Side-chain swaps in a nanobody against the molybdopterin synthase sulfur carrier subunit

The target is the molybdopterin synthase sulfur carrier subunit from Acidobacteriota.

Target sequence: MIKVWMHQMFLAGSKKADSDLGLETDSELSLGQLLEEVCEGDEALLFKLMDEQKNLRPHVNIFIGTKNCRGLGGIDSNVSSGDEVSIFPSLSGG

Starting nanobody, numbered sequentially along the chain: DVQLQASGGGSVQAGGSLRLSCVASQNVSSFDGVGWYRQVPGSQRERVALIIGGNIGYAGSVEGRFTISRDNAKNSIYLQMNNLKPEDSAVYYCRAYDDGSYWGQGTQVTVSS

Backbone model:
């Protein structure tokens, strides 16, 4: 299982009721594929994270383990079973 | 080689408050992330609160009631729990992250109605 945690700010108005999500998989995925899978059935939630061109929005911080994905491969970073993904809003908007 | 000691649990009535503490044997500022988890018997350990890279997040069920903090001078991680409910009853575990993951032993919280 890949464990995905999403800050409750993103879940406002969402059909997903819980900040804790998960995906059972035997495969390695890109971060973008993971986001599409965990947001399946909720296009509004997916658009809060990525734009129409599948780019990660600037105000979204995603950590694979404790490493910011922007320091890895960004949306193309690899994730696999046993990874933990944490999705936060940027703090700079204050 | 890293040891975490959790304390501060106990029994309280609903509406009460508790403050959990977790003291690290090494400098807590060297960890990339810290967090609190909880587990009731027969369930998986669930994430309650975390700090990673300066970002703070909470489970929806505790948002607005619980506050995680880190005090680097005391090498400690805290969870302030206010307005406690019976469903908050669990064993609470602190966690510290870097290349590895380190867990405290747990401290029991029991909230009676």
């Amino acid at each position: 299982m890949i464990k995905v945690w999403m800050h409750q700010m993103f879940l406002a108005g969402s059909k997903k009721a819980d900040s804790d999500l998960g995906l059972e998989t035997d495969s390695e995925l890109s971060l973008g594929q993971l986001l599409e899978e965990v947001c399946e059935g909720d296009e509004a939630l997916l658009f809060k994270l990525m734009d129409e061109q599948k780019n990660l929005r600037p105000h979204v911080n995603i950590f694979i383990g404790t490493k910011n994905c922007r320091g890895l491969g960004g949306i193309d970073s690899n994730v696999s079973s046993g990874d933990e993904v944490s999705i936060f809003p940027s703090l700079s908007g204050g | 080689d890293v040891q975490l000691q959790a304390s501060g649990g106990g029994s309280v009535q609903a509406g009460g408050s508790l403050r959990l503490s977790c003291v690290a044997s090494q400098n807590v500022s060297s960890f990339d992330g810290v967090g609190w988890y909880r587990q009731v018997p027969g369930s998986q350990r669930e994430r309650v609160a975390l700090i990673i890279g300066g970002n703070i997040g909470y489970a929806g069920s505790v948002e607005g009631r619980f506050t995680i903090s880190r005090d680097n001078a005391k090498n400690s991680i805290y969870l302030q729990m206010n307005n406690l409910k019976p469903e908050d009853s669990a064993v609470y575990y602190c966690r510290a992250y870097d290349d590895g993951s380190y867990w405290g032993q747990g401290t029991q919280v029991t909230v009676s109605s």

Every structure and binding outcome described here is a computational prediction, and none comes from an experiment.

The first mutant is L50R+G54S, both in the binder's CDR2. L50 rests against target F88, while G54 has no lasting contact with the target. Predicted binding is greatly reduced, and the starting design stays. The mutant cannot be placed reliably on the target. A charged arginine may be a poor replacement for a leucine beside an aromatic ring, though losing the flexibility of glycine could also matter.

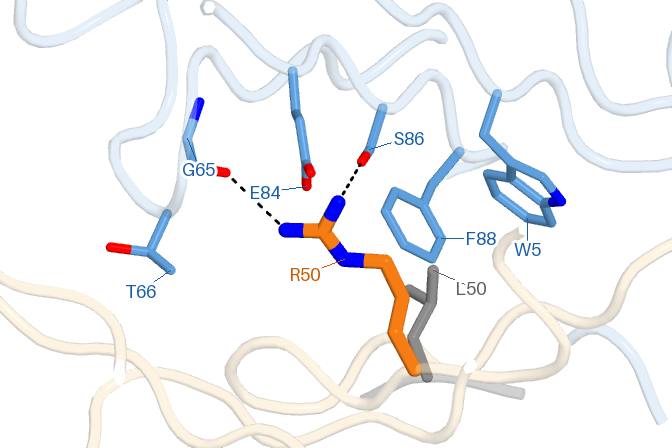
Binder swap L50R, with the old side chain in gray, the new one in orange and target W5, G65, T66, E84, S86 and F88 in blue. Throughout, dashed lines are the polar contacts of just the one model drawn; the text goes by what most predictions agree on, which may be fewer bonds.

Y58K+D98S changes two residues at the margin of the interface. Binder Y58 in CDR2 grazes target W5, Q8 and S19, and D98 in CDR3 grazes target T66. The pair is predicted to weaken binding and is dropped. No dependable bound structure emerges, so contacts cannot explain the result. Both swaps make the binder more positive, but whether that is the cause is unknown.

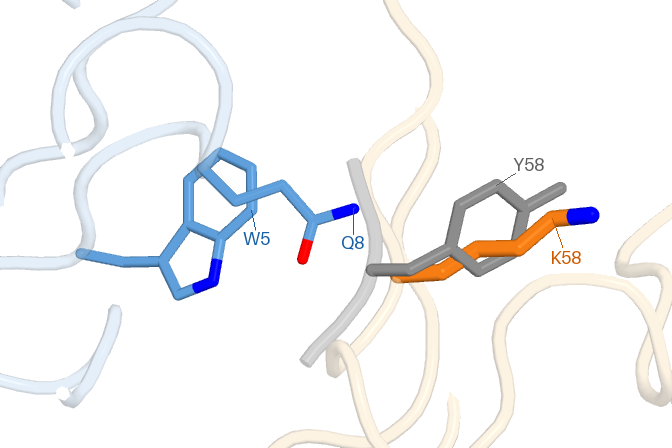
Binder swap Y58K beside target W5 and Q8.

I52L+G53H alters neighbors in CDR2. Binder I52 lies against target F63 and T66, and G53 only brushes F63. Predicted binding is improved, making this the best design so far. L52 keeps the old contacts and also reaches target F88, while H53 sits against target F63 and hydrogen-bonds to the backbone of T66. Binder E63 loses its contact with target Q8. Fuller coverage of the two phenylalanines and the new hydrogen bond are both plausible contributors.

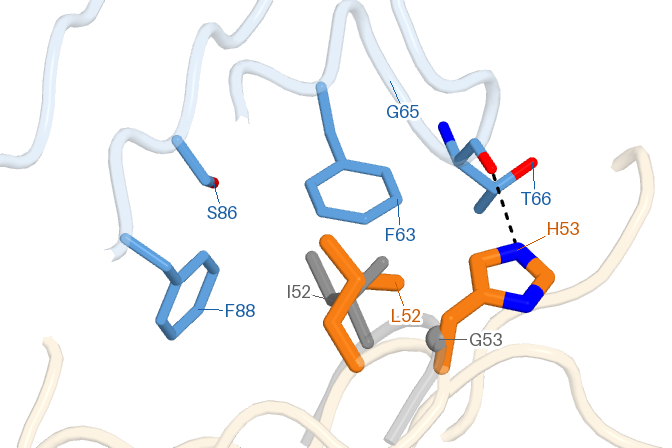
Binder swaps I52L+G53H with target F63, G65, T66, S86 and F88.

Y97M, in CDR3, replaces a tyrosine that leans on target T66. The swap is expected to enhance affinity and is carried forward with L52 and H53. M97 meets the same threonine, and binder D99 gains a salt bridge to target K67. The slimmer, more flexible methionine may let the loop settle where those charges can pair.

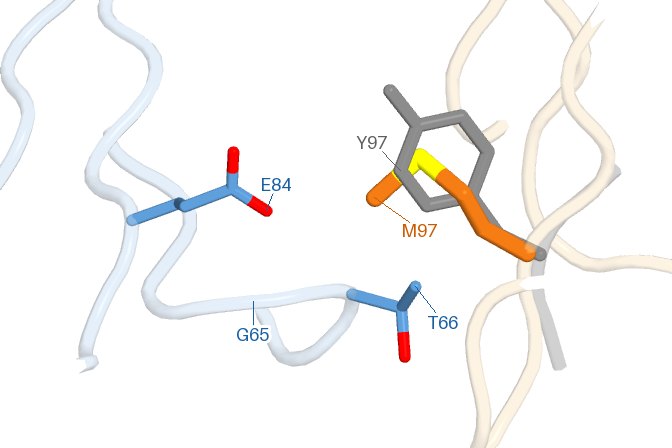
Binder swap Y97M near target G65, T66 and E84.

L50T+I56L changes binder L50, which contacts target F88, and I56, which skims target H7 and F88. Predicted binding is reduced against the best design so far. T50 makes no consistent contact, and L56 remains peripheral, lightly touching target W5, H7 and F88. Lost hydrophobic contact at position 50 is the likelier cause, although the two swaps are not separated.

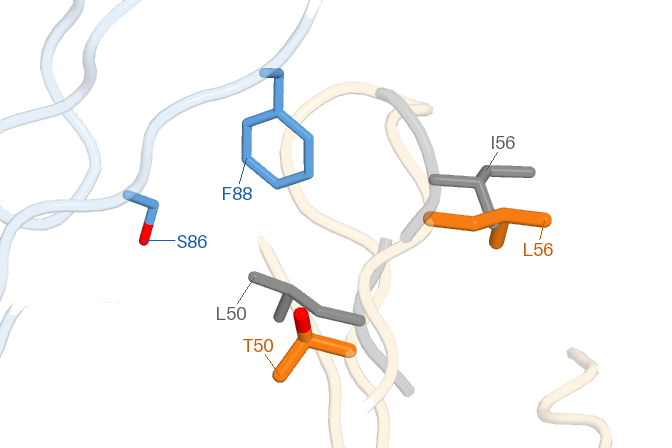
Binder swaps L50T+I56L with target S86 and F88.

Y58W puts a larger ring where the binder's tyrosine makes only glancing contact with target W5 and Q8. It is expected to reduce affinity, so Y58 stays. The tryptophan merely grazes those residues and target S19. The extra bulk seems to find no useful surface, but the contacts give no clear reason for the loss.

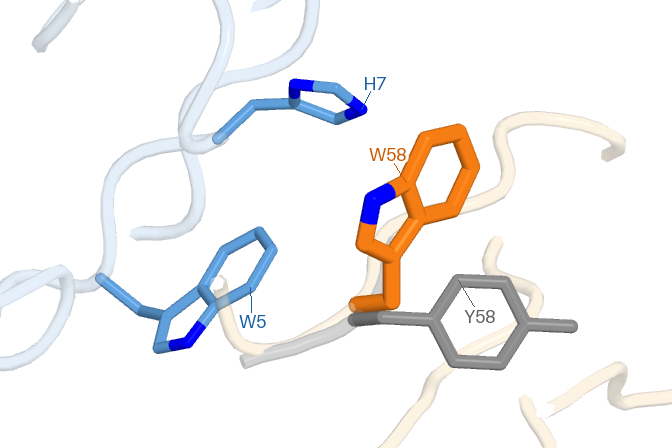
Binder swap Y58W beside target W5 and H7.

N55R lengthens a CDR2 residue that sits against target F63 and F88. This mutant is predicted to weaken binding sharply and is set aside. Yet R55 keeps both contacts, reaches target L91 and N61, and hydrogen-bonds to the latter. The contacts alone do not account for the outcome. One possibility is that a positive charge is costly to bury on this largely hydrophobic patch.

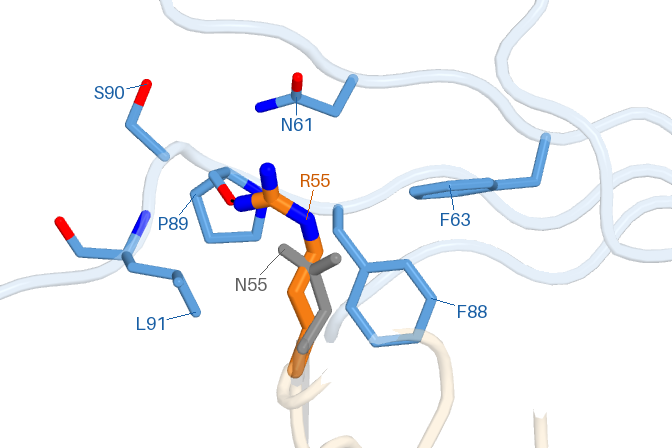
Binder swap N55R among target N61, F63, F88, P89, S90 and L91.

M97W exchanges the binder methionine resting on target T66 for a tryptophan. Predicted binding is reduced, and M97 is retained. W97 touches the same threonine and gains no other partner. Since tyrosine also fares less well than methionine, the position appears to suit a flexible chain better than a bulky, rigid ring.

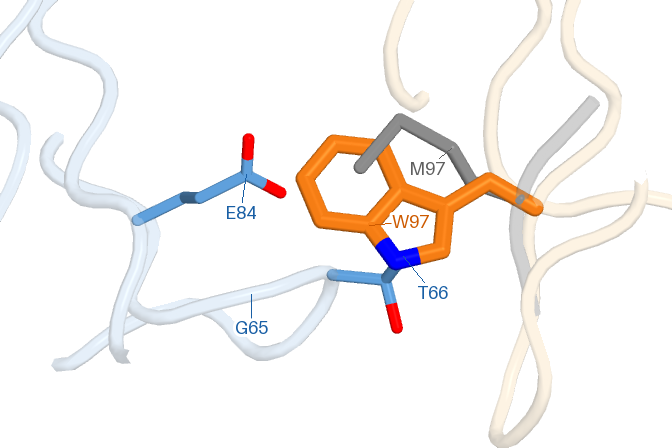
Binder swap M97W near target G65, T66 and E84.

L52I+N55Y changes two binder residues that both lie against target F63 and F88, with L52 also contacting T66. The combination is expected to reduce affinity and is not kept. I52 no longer reaches target F88. Y55 holds both phenylalanines, adds target N61 and L91, and hydrogen-bonds to N61. The loss at position 52 may outweigh the added contacts at 55, but this mutant alone cannot apportion the effect.

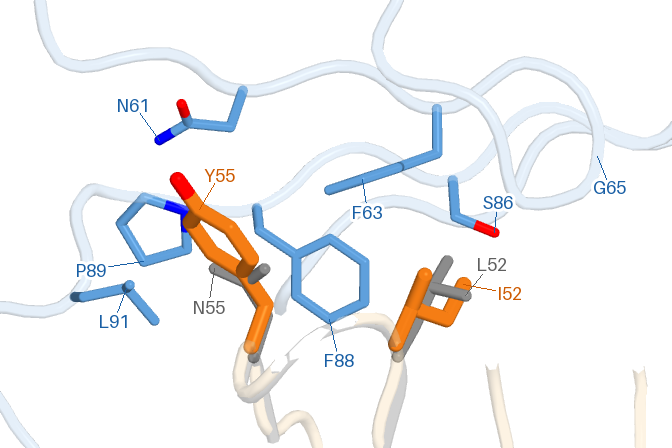
Binder swaps L52I+N55Y with target residues including N61, F63, F88 and L91.

L52Y places an aromatic ring where the binder's leucine meets target F63, T66 and F88. Predicted binding is reduced by a wide margin, and L52 stays. The model finds no trustworthy arrangement of the complex. The space among these target residues is probably too tight for tyrosine, or poorly suited to its hydroxyl.

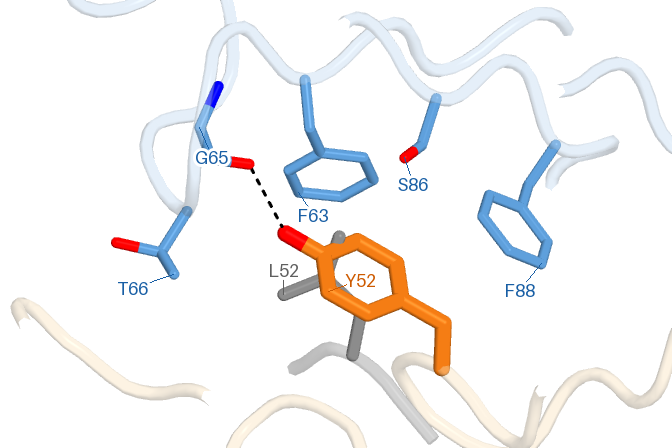
Binder swap L52Y with target F63, G65, T66, S86 and F88.

D32N+I56M pairs a CDR1 swap with one in CDR2. Binder D32 touches target T66 and hydrogen-bonds to it, while I56 brushes target H7 and F88. The mutant is predicted to weaken binding and is discarded. N32 stays against the threonine without the hydrogen bond, M56 remains marginal, and the salt bridge from binder D99 to target K67 disappears. The lost polar contacts suggest that the carboxylate at 32, a stronger acceptor than an amide, is useful, though M56 may share responsibility.

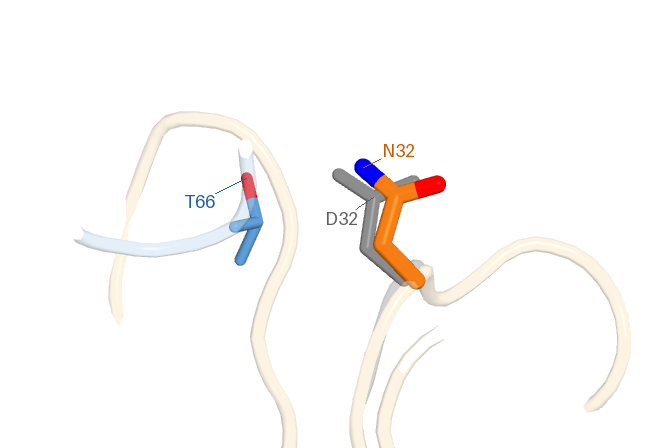
Binder swap D32N beside target T66.

G33A+N55Y changes G33 in CDR1, which has no persistent target contact, and N55, which lies on target F63 and F88. Predicted binding is improved, and both swaps join L52, H53 and M97 in the best design so far. A33 just reaches target T66. Y55 spreads across target N61, F63, F88, S90 and L91 and hydrogen-bonds to N61. Elsewhere, binder G60 gains a backbone hydrogen bond with target D18, and binder L50 comes off target F88. A neutral ring plausibly suits this patch better than arginine does, and alanine may steady CDR1, but neither swap can take sole credit.

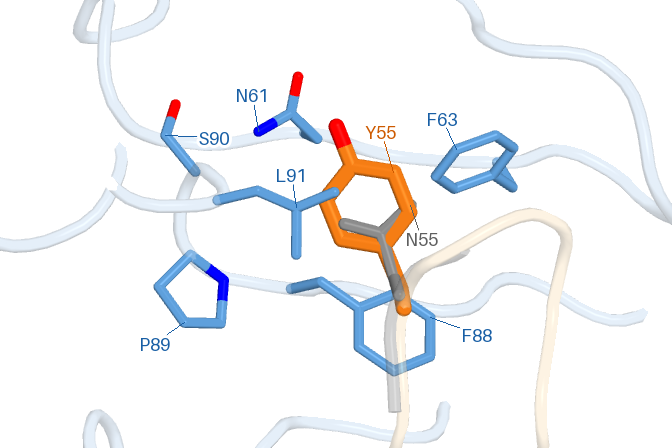
Binder swap N55Y among target N61, F63, F88, P89, S90 and L91.

L52V+H53W shrinks one binder side chain and enlarges the next. L52 contacts target F63, T66 and F88, and H53 contacts F63 and bonds to the T66 backbone. The pair is expected to reduce affinity substantially and is dropped. W53 preserves the histidine's interactions, but V52 loses target T66. Binder Y55 also loses target L91, and the bond from binder G60 to target D18 goes. An underfilled position 52, a crowded position 53, or both may shift the loop.

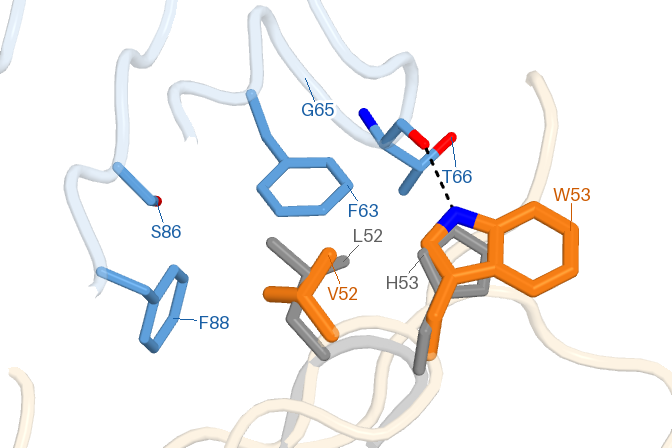
Binder swaps L52V+H53W with target F63, G65, T66, S86 and F88.

Y55N+Y58R replaces two binder tyrosines. Y55 covers target N61, F63, F88, S90 and L91, whereas Y58 only skims target Q8. Predicted binding is reduced, so both are kept. N55 contacts only target F88, and the hydrogen bonds from binder D32 and G60 to target T66 and D18 are lost. New backbone hydrogen bonds link binder R58 to target W5 and binder R45 to target K3, and binder Y37 bonds to target E84. The binder seems to shift toward polar contacts that do not repay what it gives up.

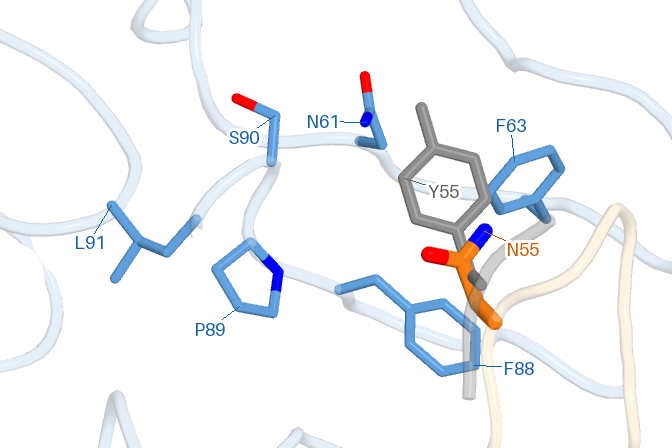
Binder swap Y55N among target N61, F63, F88, P89, S90 and L91.

L52I, now on its own, replaces the leucine lying against target F63, T66 and F88 with its isomer. The swap is predicted to weaken binding, and leucine remains. I52 touches the same residues, so the difference probably lies in finer fit, as isoleucine branches closer to the backbone. This supports a contribution from L52 in I52L+G53H, and suggests that isoleucine held back L52I+N55Y.

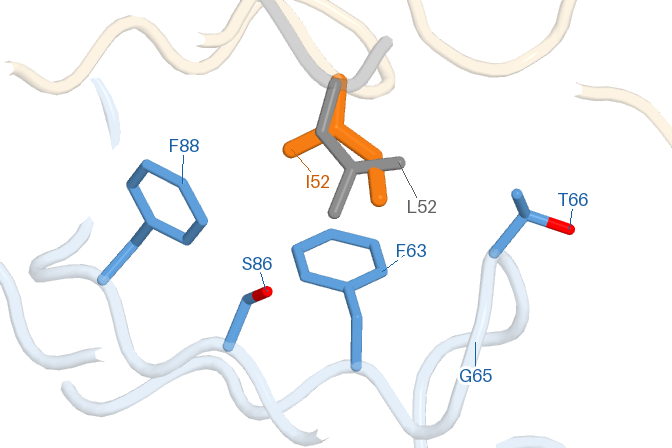
Binder swap L52I with target F63, G65, T66, S86 and F88.

A33G+G57P loosens the backbone in CDR1 and constrains it in CDR2. Binder A33 lightly touches target T66, as G57 does target H7 and F88. Predicted binding is greatly reduced, and neither swap is kept. G33 still grazes the threonine, P57 presses on target W5 and F88, and binder Y37 and R45 gain hydrogen bonds with target E84 and K3. However, binder D32 loses its bond to target T66, binder R47 leaves target W5, and binder Y55 no longer lies against target N61. Proline may distort CDR2, and removing the alanine may add to the cost.

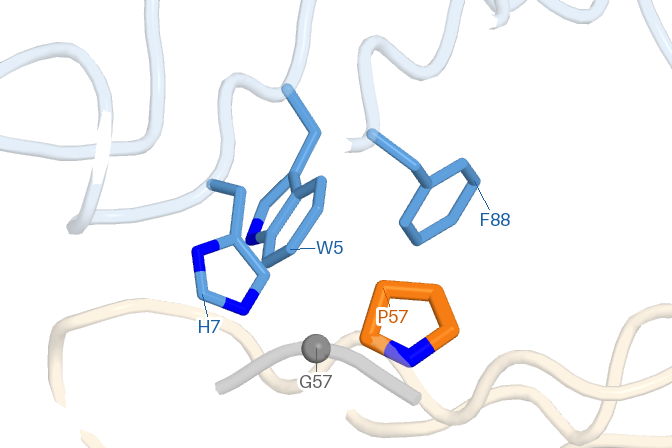
Binder swap G57P near target W5, H7 and F88.

H53S shortens the binder residue that rests on target F63 and hydrogen-bonds to the T66 backbone. It is expected to reduce affinity, so H53 stays. Serine still touches target F63 but loses the hydrogen bond, and binder G60 loses its bond with target D18. Serine is probably too short to span the gap that histidine bridges.

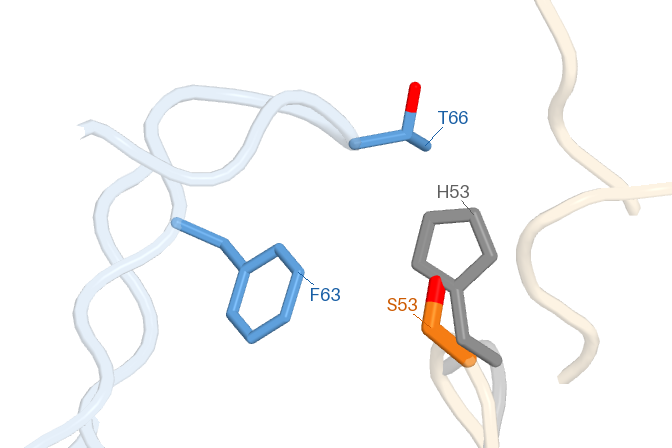
Binder swap H53S beside target F63 and T66.

The best design overall is G33A+I52L+G53H+N55Y+Y97M. Its predicted binding is greatly improved over the start, and its interface is modelled with confidence.

Final sequence: DVQLQASGGGSVQAGGSLRLSCVASQNVSSFDAVGWYRQVPGSQRERVALILHGYIGYAGSVEGRFTISRDNAKNSIYLQMNNLKPEDSAVYYCRAMDDGSYWGQGTQVTVSS

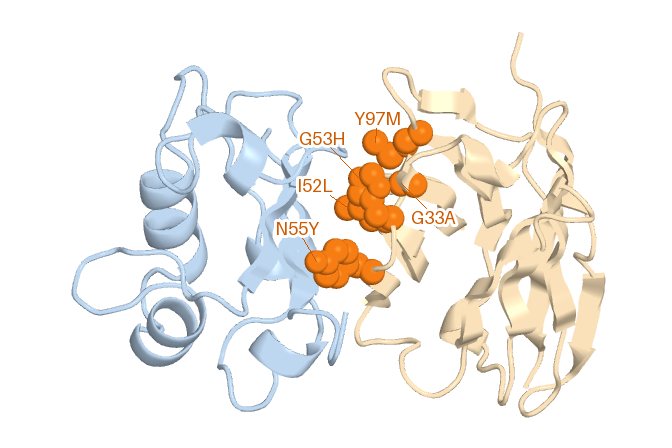
The whole final complex, with the target in pale blue, the binder in pale orange and side chains that differ from the start as orange spheres.

The predictions favor a binder whose CDR2 covers target F63 and F88 with closely fitting side chains. At binder position 52 they prefer leucine to isoleucine or tyrosine, and the pair containing valine also fares poorly. At 53 they favor histidine, which meets target F63 while bonding to the T66 backbone. At 55 they favor tyrosine, in the company of A33 and L52, extending the covered surface to target S90 and L91 and bonding to N61.

Target T66 is the other focus, where the favored design offers a hydrogen-bonding aspartate at binder position 32 and a flexible methionine at 97. Around this core, binder R95 forms a salt bridge with target E84, binder R47 lies on target W5 and bonds to S86, binder G60 bonds to target D18, and binder E63 touches target Q8. These supporting positions are never swapped, so their preferences remain untested.

The predictions argue against arginine at binder position 55, large rings at 52 and 97, serine at 53 and tryptophan at 58. Polar replacements at 50 and proline at 57 also look unfavorable, though they appear only in paired swaps. Added contacts alone are a poor guide, and the predictions favor changes that keep the fit on target F63 and F88 and the hydrogen bonds to T66 intact.